# Editing a nanobody against a DUF5069 domain-containing protein

The target is a DUF5069 domain-containing protein from Nitrospiraceae.

Target sequence (possibly one domain of the protein): MKEDLDKVKQQARDLRDDKEAPRRPREKLAGYALAARALDKCRATLVGWQGEYLSNCPLDQRWLKFAEIDYQEFRAFVATGATDDEVANWIGQHARKRPQSEIDAWNKKEGAVQLS

Starting nanobody (numbered sequentially, not by an antibody scheme): EVQLVESGGGLVQAGDSLRLSCTASGRTSSIKTVAWFRQAPGKEREFVSVIRLRRGSTDYADSVRGRFSISADSAKNTVYLQMNSLKPEDTAVYYCAVSRTPDEYLVLLEEYIIHWGQGTQVTVSS

Folding the sequences together gives this model.
Amino acid sequence: MKEDLDKVKQQARDLRDDKEAPRRPREKLAGYALAARALDKCRATLVGWQGEYLSNCPLDQRWLKFAEIDYQEFRAFVATGATDDEVANWIGQHARKRPQSEIDAWNKKEGAVQLS
Amino acid sequence: EVQLVESGGGLVQAGDSLRLSCTASGRTSSIKTVAWFRQAPGKEREFVSVIRLRRGSTDYADSVRGRFSISADSAKNTVYLQMNSLKPEDTAVYYCAVSRTPDEYLVLLEEYIIHWGQGTQVTVSS
């Protein structure tokens, strides 16, 4: 669909100069840890507000690989100006279907900061 | 160019507290994130805590959350790890590590760490 960067900007966090931070890894979107953080960095990057943060970094890829979601497809959807709820629905439709117990285990062991 | 000096380790009993210090010197202006890791005998090194210096935001491994607290004193170029309610399983060599990344969660991947301290031993007897 068509990009709407004005809508993206209305929802983006301004990550320049430590004004704001992306959501923490443990904050869930569509039931996944790391996903809300990946969305914040993606929105910021689309509008030039990423500062020194990196979208599609190895932590973002940890979630994307688990969900089997391509970053460029995710970014293209976010670029339409989709809301958090719309992005969560999109993730639910495009992610590999898994039992909730498998997602819960992944969130605890792989998707949170304590996994080192 | 960066030097890190850890201190504050020692032998204590379960339930005691210790405060570790990590003092940086040299070319410290590029350091944005400081983390503590620990390594127990026979185990892999594990993440303990992290602080983003400018913002002061912090996070912790679940095994220490609520017992350990990380803080910084920018005037002294020093980061502290306050360790309360110590348990025998906290016995390890504790390392401070520094990074140029503002994303304090990238230090979990260790390739973003630019310098490691030499470590300080913490031993907690039962």

All structures and outcomes here are computed predictions, and none has been measured.

## 1. L108G

The predicted effect of L108G, in CDR3, is negative. Leu108 rests against target Val113, whereas glycine keeps no lasting contact and the nanobody settles into a different position. Losing that hydrophobic contact probably matters, though glycine may also loosen the loop. The starting design remains the current lead.

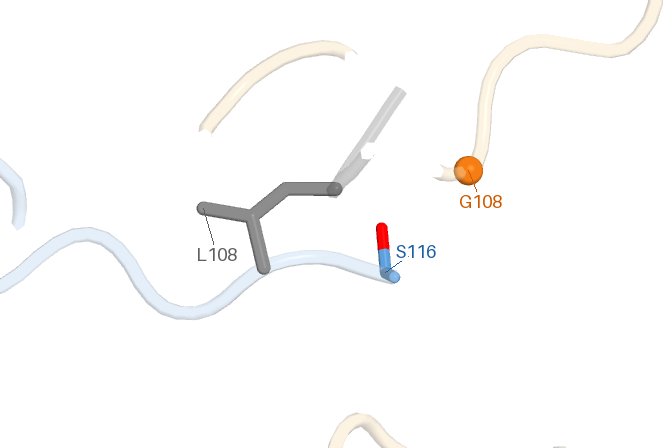
L108G near target Ser116, with the old binder overlaid on the new pose, the old side chain gray, the new residue orange and the target's residues blue. Here and below, any dashes link polar atoms that lie close in one sampled model; the text counts only contacts that most of the models share.

## 2. D103W

D103W, also in CDR3, is expected to hurt badly and is dropped. Asp103 forms salt bridges with target Arg37 and Lys41 and lies against target Tyr53. With tryptophan, the nanobody cannot be placed reliably on the target. A bulky, neutral ring is likely a poor substitute for a small acid facing positive charges.

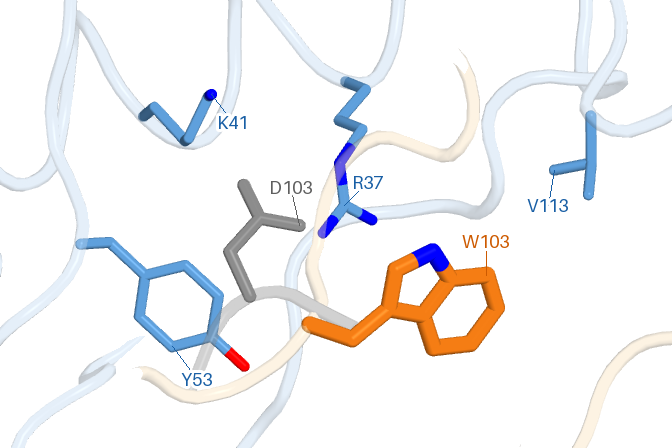
D103W overlaid on the earlier pose, with target Arg37, Lys41, Tyr53 and Val113.

## 3. R52A and D103N

Combining R52A in CDR2 with D103N is expected to give a weaker binder, so neither is kept. Asn103 still meets target Tyr53, but a hydrogen bond to target Arg37 replaces the salt bridges. Ala52 gives up a faint contact with target Asp18, which also loses its salt bridge to binder Arg55. Asparagine has roughly aspartate's shape, making the missing charge a plausible cause, although this variant cannot separate the edits.

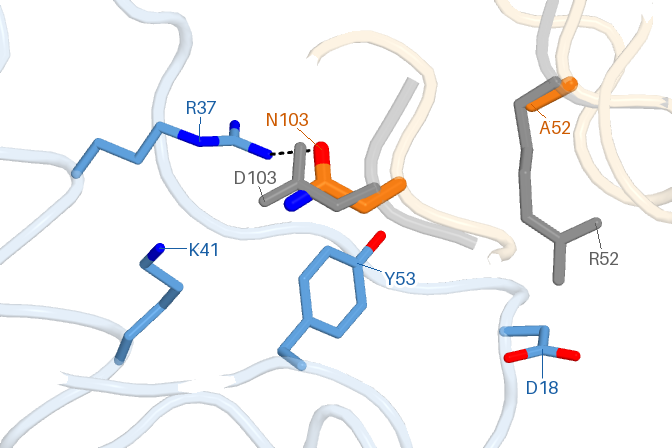
D103N and R52A with target Asp18, Arg37, Lys41 and Tyr53.

## 4. R54K and L106I

For R54K in CDR2 with L106I in CDR3, the predicted effect is neutral, and the current lead stands. Lys54 touches target Asp18 without arginine's salt bridge. Binder Arg55 swaps its own bridge to Asp18 for a backbone hydrogen bond and reaches target Glu20, while binder Arg52 meets target Tyr53, which may compensate. Like the leucine it replaces, Ile106 only grazes target Pro58.

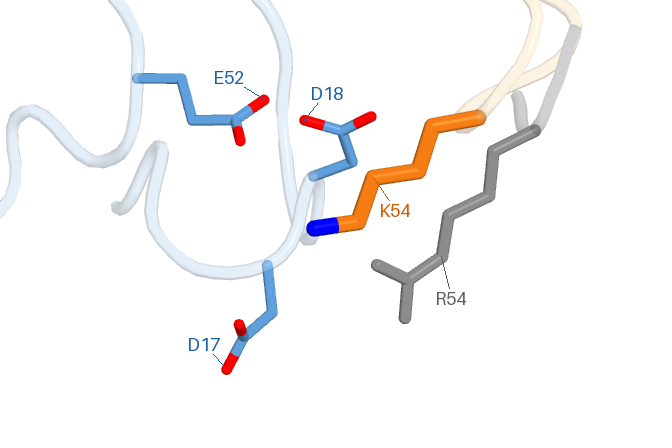
R54K beside target Asp17, Asp18 and Glu52.

## 5. Y105N and L106M

The CDR3 pair Y105N and L106M has a strongly negative predicted effect and is discarded. Tyr105 fits against target Pro25, Arg37 and Val113, while Leu106 just skims target Cys57, Pro58 and Leu59. The variant has no dependable binding geometry. Losing the aromatic ring is the likelier cause, since asparagine cannot cover the same surface, but methionine may contribute.

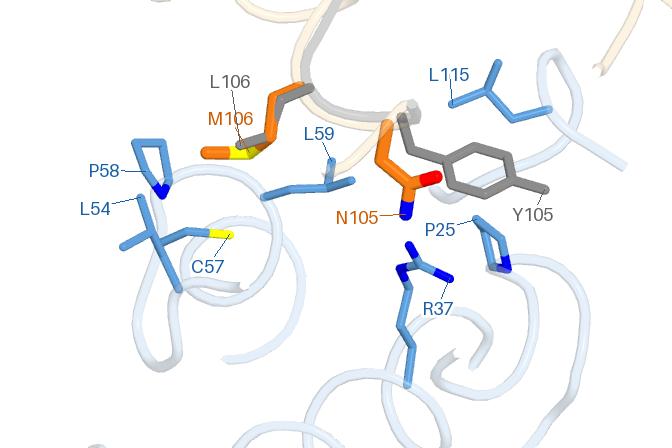
Y105N and L106M with target residues including Pro25, Arg37, Cys57, Pro58 and Leu59.

## 6. E104M and Y112F

Together, E104M and Y112F in CDR3 are expected to help, and this variant becomes the current lead. Glu104 lightly brushes target Arg37 and Tyr53, while Met104 makes no consistent contact. Tyr112 hardly reaches target Pro58, but Phe112, lacking the hydroxyl, settles against target Leu54.

Elsewhere, binder Asp62 gains a salt bridge to target Arg26, and binder Pro102 and Leu108 pick up target Tyr53 and Leu115, respectively. A better nonpolar fit may seat the whole interface more closely, but neither edit can be credited alone.

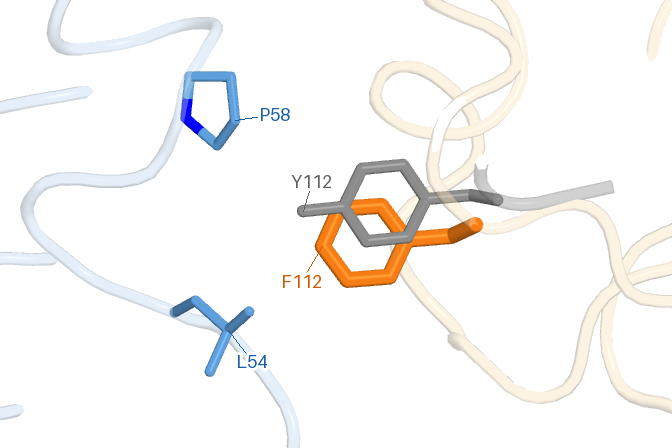
Y112F with target Leu54 and Pro58.

## 7. L109F and E111K

Adding L109F and E111K in CDR3 is expected to make a stronger binder, and both carry forward. Phe109 retains leucine's contacts with Pro58 and Leu59 on a target helix and extends to Arg62 of that helix. Binder Phe112 also engages target Pro58, although binder Arg54 loses a hydrogen bond to the backbone of target Asp17. Position 111 stays at the fringe with either charge, so the contacts point toward the larger ring without excluding an electrostatic contribution.

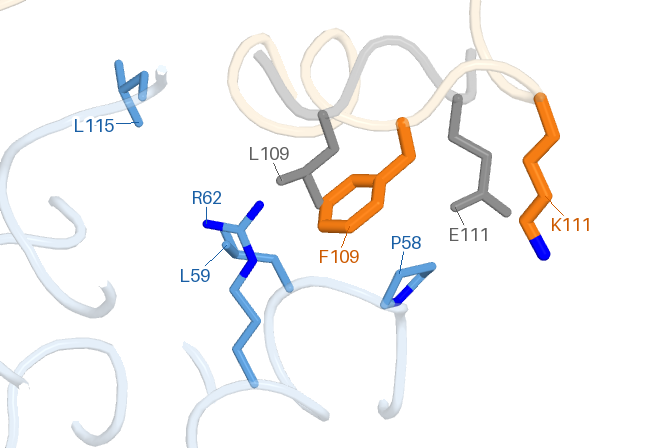
L109F and E111K with target Pro58, Leu59, Arg62 and Leu115.

## 8. F109V

F109V is expected to hurt, so the current lead keeps phenylalanine. Valine holds on to target Pro58 but loses target Leu59 and Arg62, and binder Pro102 parts from target Tyr53. This single edit suggests that being hydrophobic is not enough here: the side chain also needs reach along the helix.

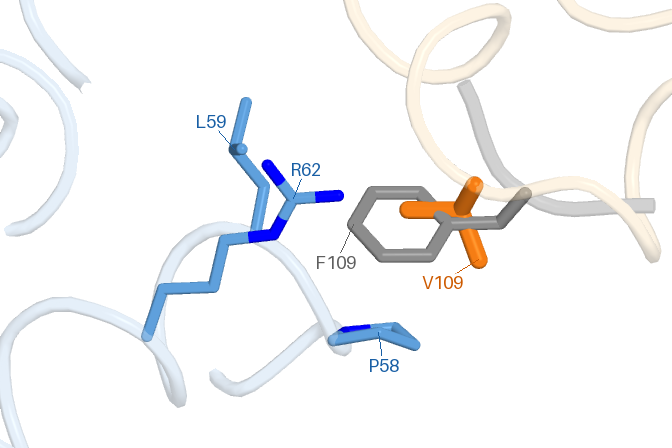
F109V facing target Pro58, Leu59 and Arg62.

## 9. P102V

With P102V in CDR3, the predicted effect is positive, and the edit joins the current lead. Proline and valine both lie against target Glu52 and Tyr53, so the contacts do not explain the gain. Removing proline's backbone constraint might let the loop sit more comfortably.

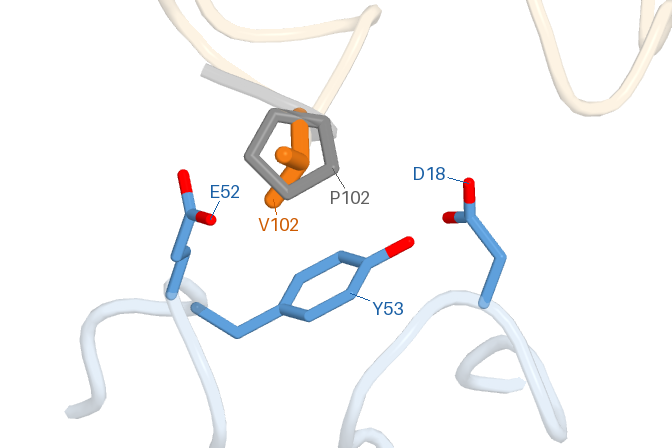
P102V with target Asp18, Glu52 and Tyr53.

## 10. R52S

R52S is expected to make little difference and is not adopted. In the current lead, Arg52 forms a salt bridge with target Asp18. Serine has no persistent partner, but binder Arg54 gains a bridge to target Glu52, perhaps offsetting the loss. This tolerance hints that D103N was the costlier edit in variant 3, though the background has since changed.

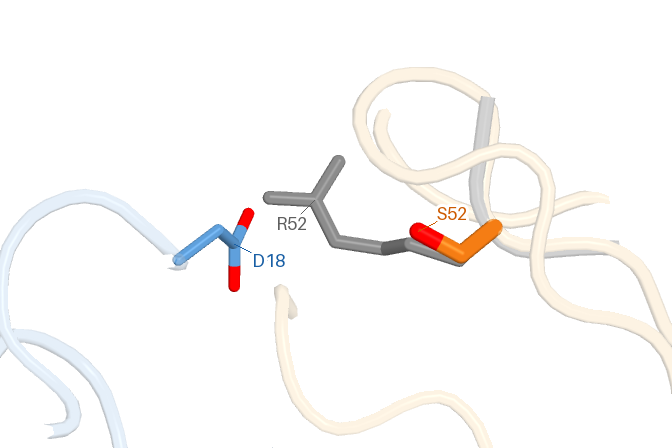
R52S near target Asp18.

## 11. D103T

The D103T variant is expected to be a much weaker binder and is set aside. Threonine cannot reproduce the salt bridges to target Arg37 and Lys41, and no trustworthy arrangement of the complex emerges. Since a small replacement fares badly too, bulk alone is unlikely to explain this position's sensitivity. Tryptophan, asparagine and threonine all lack the negative charge.

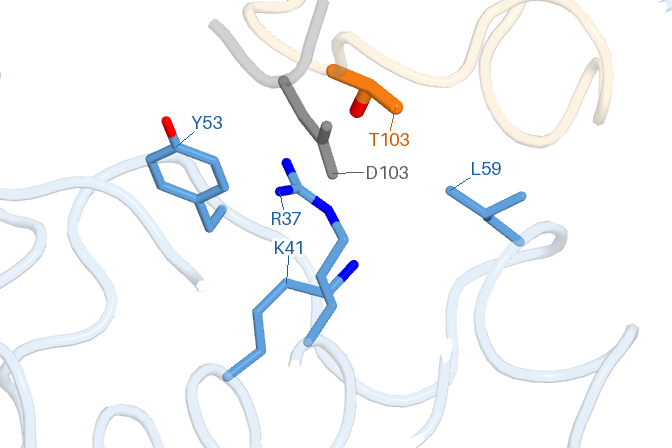
D103T overlaid on the earlier pose, with target Arg37, Lys41, Tyr53 and Leu59.

## 12. L108H

L108H is expected to hurt severely, so leucine stays. Leu108 now touches target Val113 and Leu115, and histidine holds neither. The nanobody moves, separating framework Phe47 from target Val113 and breaking the bridge from binder Arg54 to target Asp18. Taken with the glycine result, this suggests that the target's C-terminal stretch needs a substantial nonpolar partner.

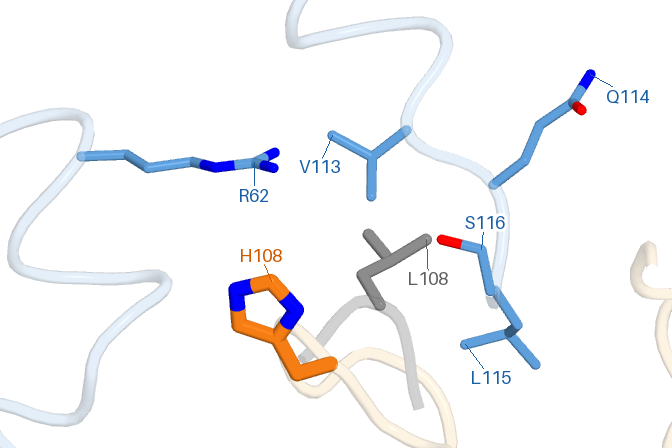
L108H with target Arg62 and Val113 through Ser116.

## 13. R52T and L106P

The predicted effect of R52T with L106P is strongly negative, and both are dropped. Thr52 loses the salt bridge to target Asp18, and Pro106 loses the contact that leucine now makes with target Cys57. Despite some new contacts elsewhere, binder Arg54 and Asp103 also lose their bridges to target Asp18 and Lys41, respectively. Because serine is tolerated at binder position 52, distortion of CDR3 by proline is the likelier explanation, though it is not tested alone.

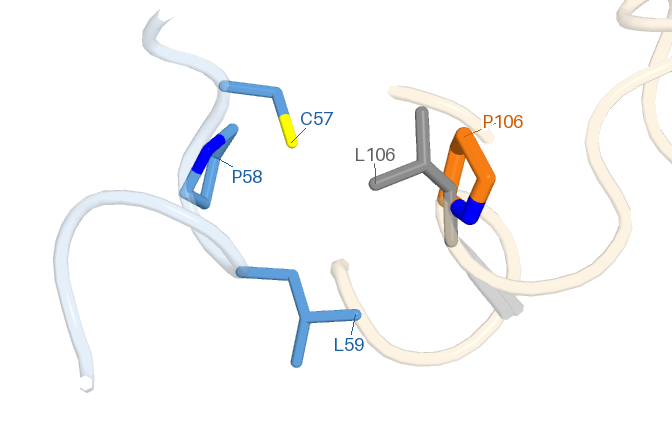
L106P beside target Cys57, Pro58 and Leu59.

## 14. D59Q and V102Y

Pairing D59Q in CDR2 with V102Y is expected to yield a far weaker binder, leaving the current lead unchanged. Asp59 forms salt bridges with target Arg24 and Arg26, whereas neutral Gln59 rests on target Leu115. Tyr102 keeps valine's partners, adds target Asp18 and hydrogen bonds to the target backbone at Leu15 and Glu52. Meanwhile, binder Phe47 loses target Val113, and binder Arg55 takes over from Arg54 in bridging to target Asp18.

The lost charge pairing, the bulkier tyrosine or both could be responsible. Extra contacts at one position do not guarantee a better interface.

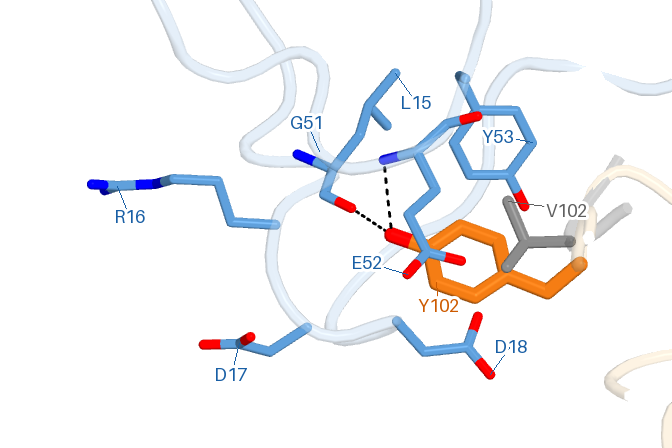
V102Y with target residues including Leu15, Asp18, Glu52 and Tyr53.

## 15. R54Y

R54Y is expected neither to help nor to hurt appreciably and is not kept. Tyrosine gives up the salt bridge to target Asp18 without finding a stable partner, while binder Tyr105 gains contact with target Leu59. As in the R54K variant, that bridge appears dispensable.

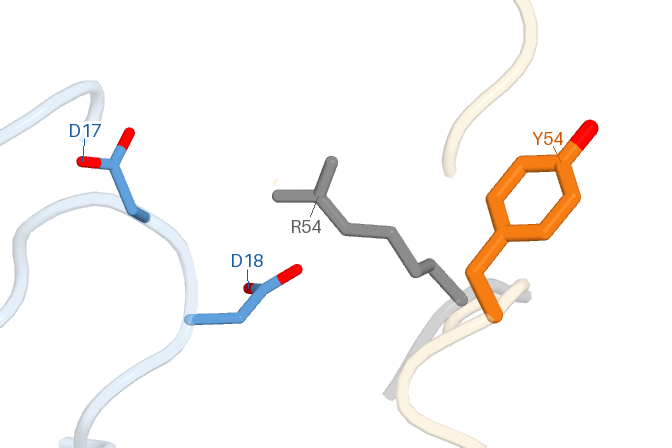
R54Y near target Asp17 and Asp18.

## What this target wants from a binder

The best design overall is variant 9, which carries P102V, E104M, L109F, E111K and Y112F. It is expected to be a much stronger binder than the starting nanobody, and its interface is modelled with confidence.

Final sequence: EVQLVESGGGLVQAGDSLRLSCTASGRTSSIKTVAWFRQAPGKEREFVSVIRLRRGSTDYADSVRGRFSISADSAKNTVYLQMNSLKPEDTAVYYCAVSRTVDMYLVLFEKFIIHWGQGTQVTVSS

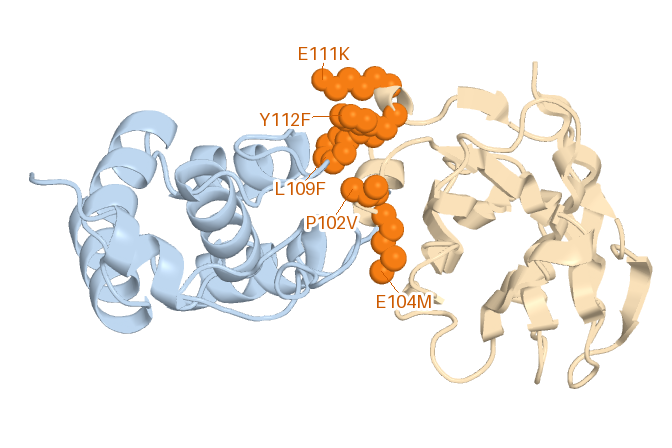
The whole final complex, with the target pale blue, the binder pale orange and side chains that differ from the start as orange spheres.

The predictions favor acidic side chains opposite the target's basic ones. The clearest case is binder Asp103, facing target Arg37 and Lys41. Binder Asp59, facing target Arg24 and Arg26, also looks worth keeping, although it is changed only alongside another edit.

They also favor broad nonpolar contact from CDR3: leucine at 108 against target Val113 and Leu115, and a large ring at 109 along target Pro58, Leu59 and Arg62. Valine is preferred to proline at binder position 102. Evidence from paired edits supports retaining binder Tyr105 and Phe112, while the separate contributions of Met104 and Lys111 are unknown.

The changes to avoid, on these predictions, are neutralizing binder Asp103, putting glycine or a polar ring at 108, shortening 109 to valine and, probably, shrinking 105 or placing proline at 106. Binder Arg52 and Arg54 are more forgiving: each can individually give up its salt bridge to target Asp18 at little predicted cost.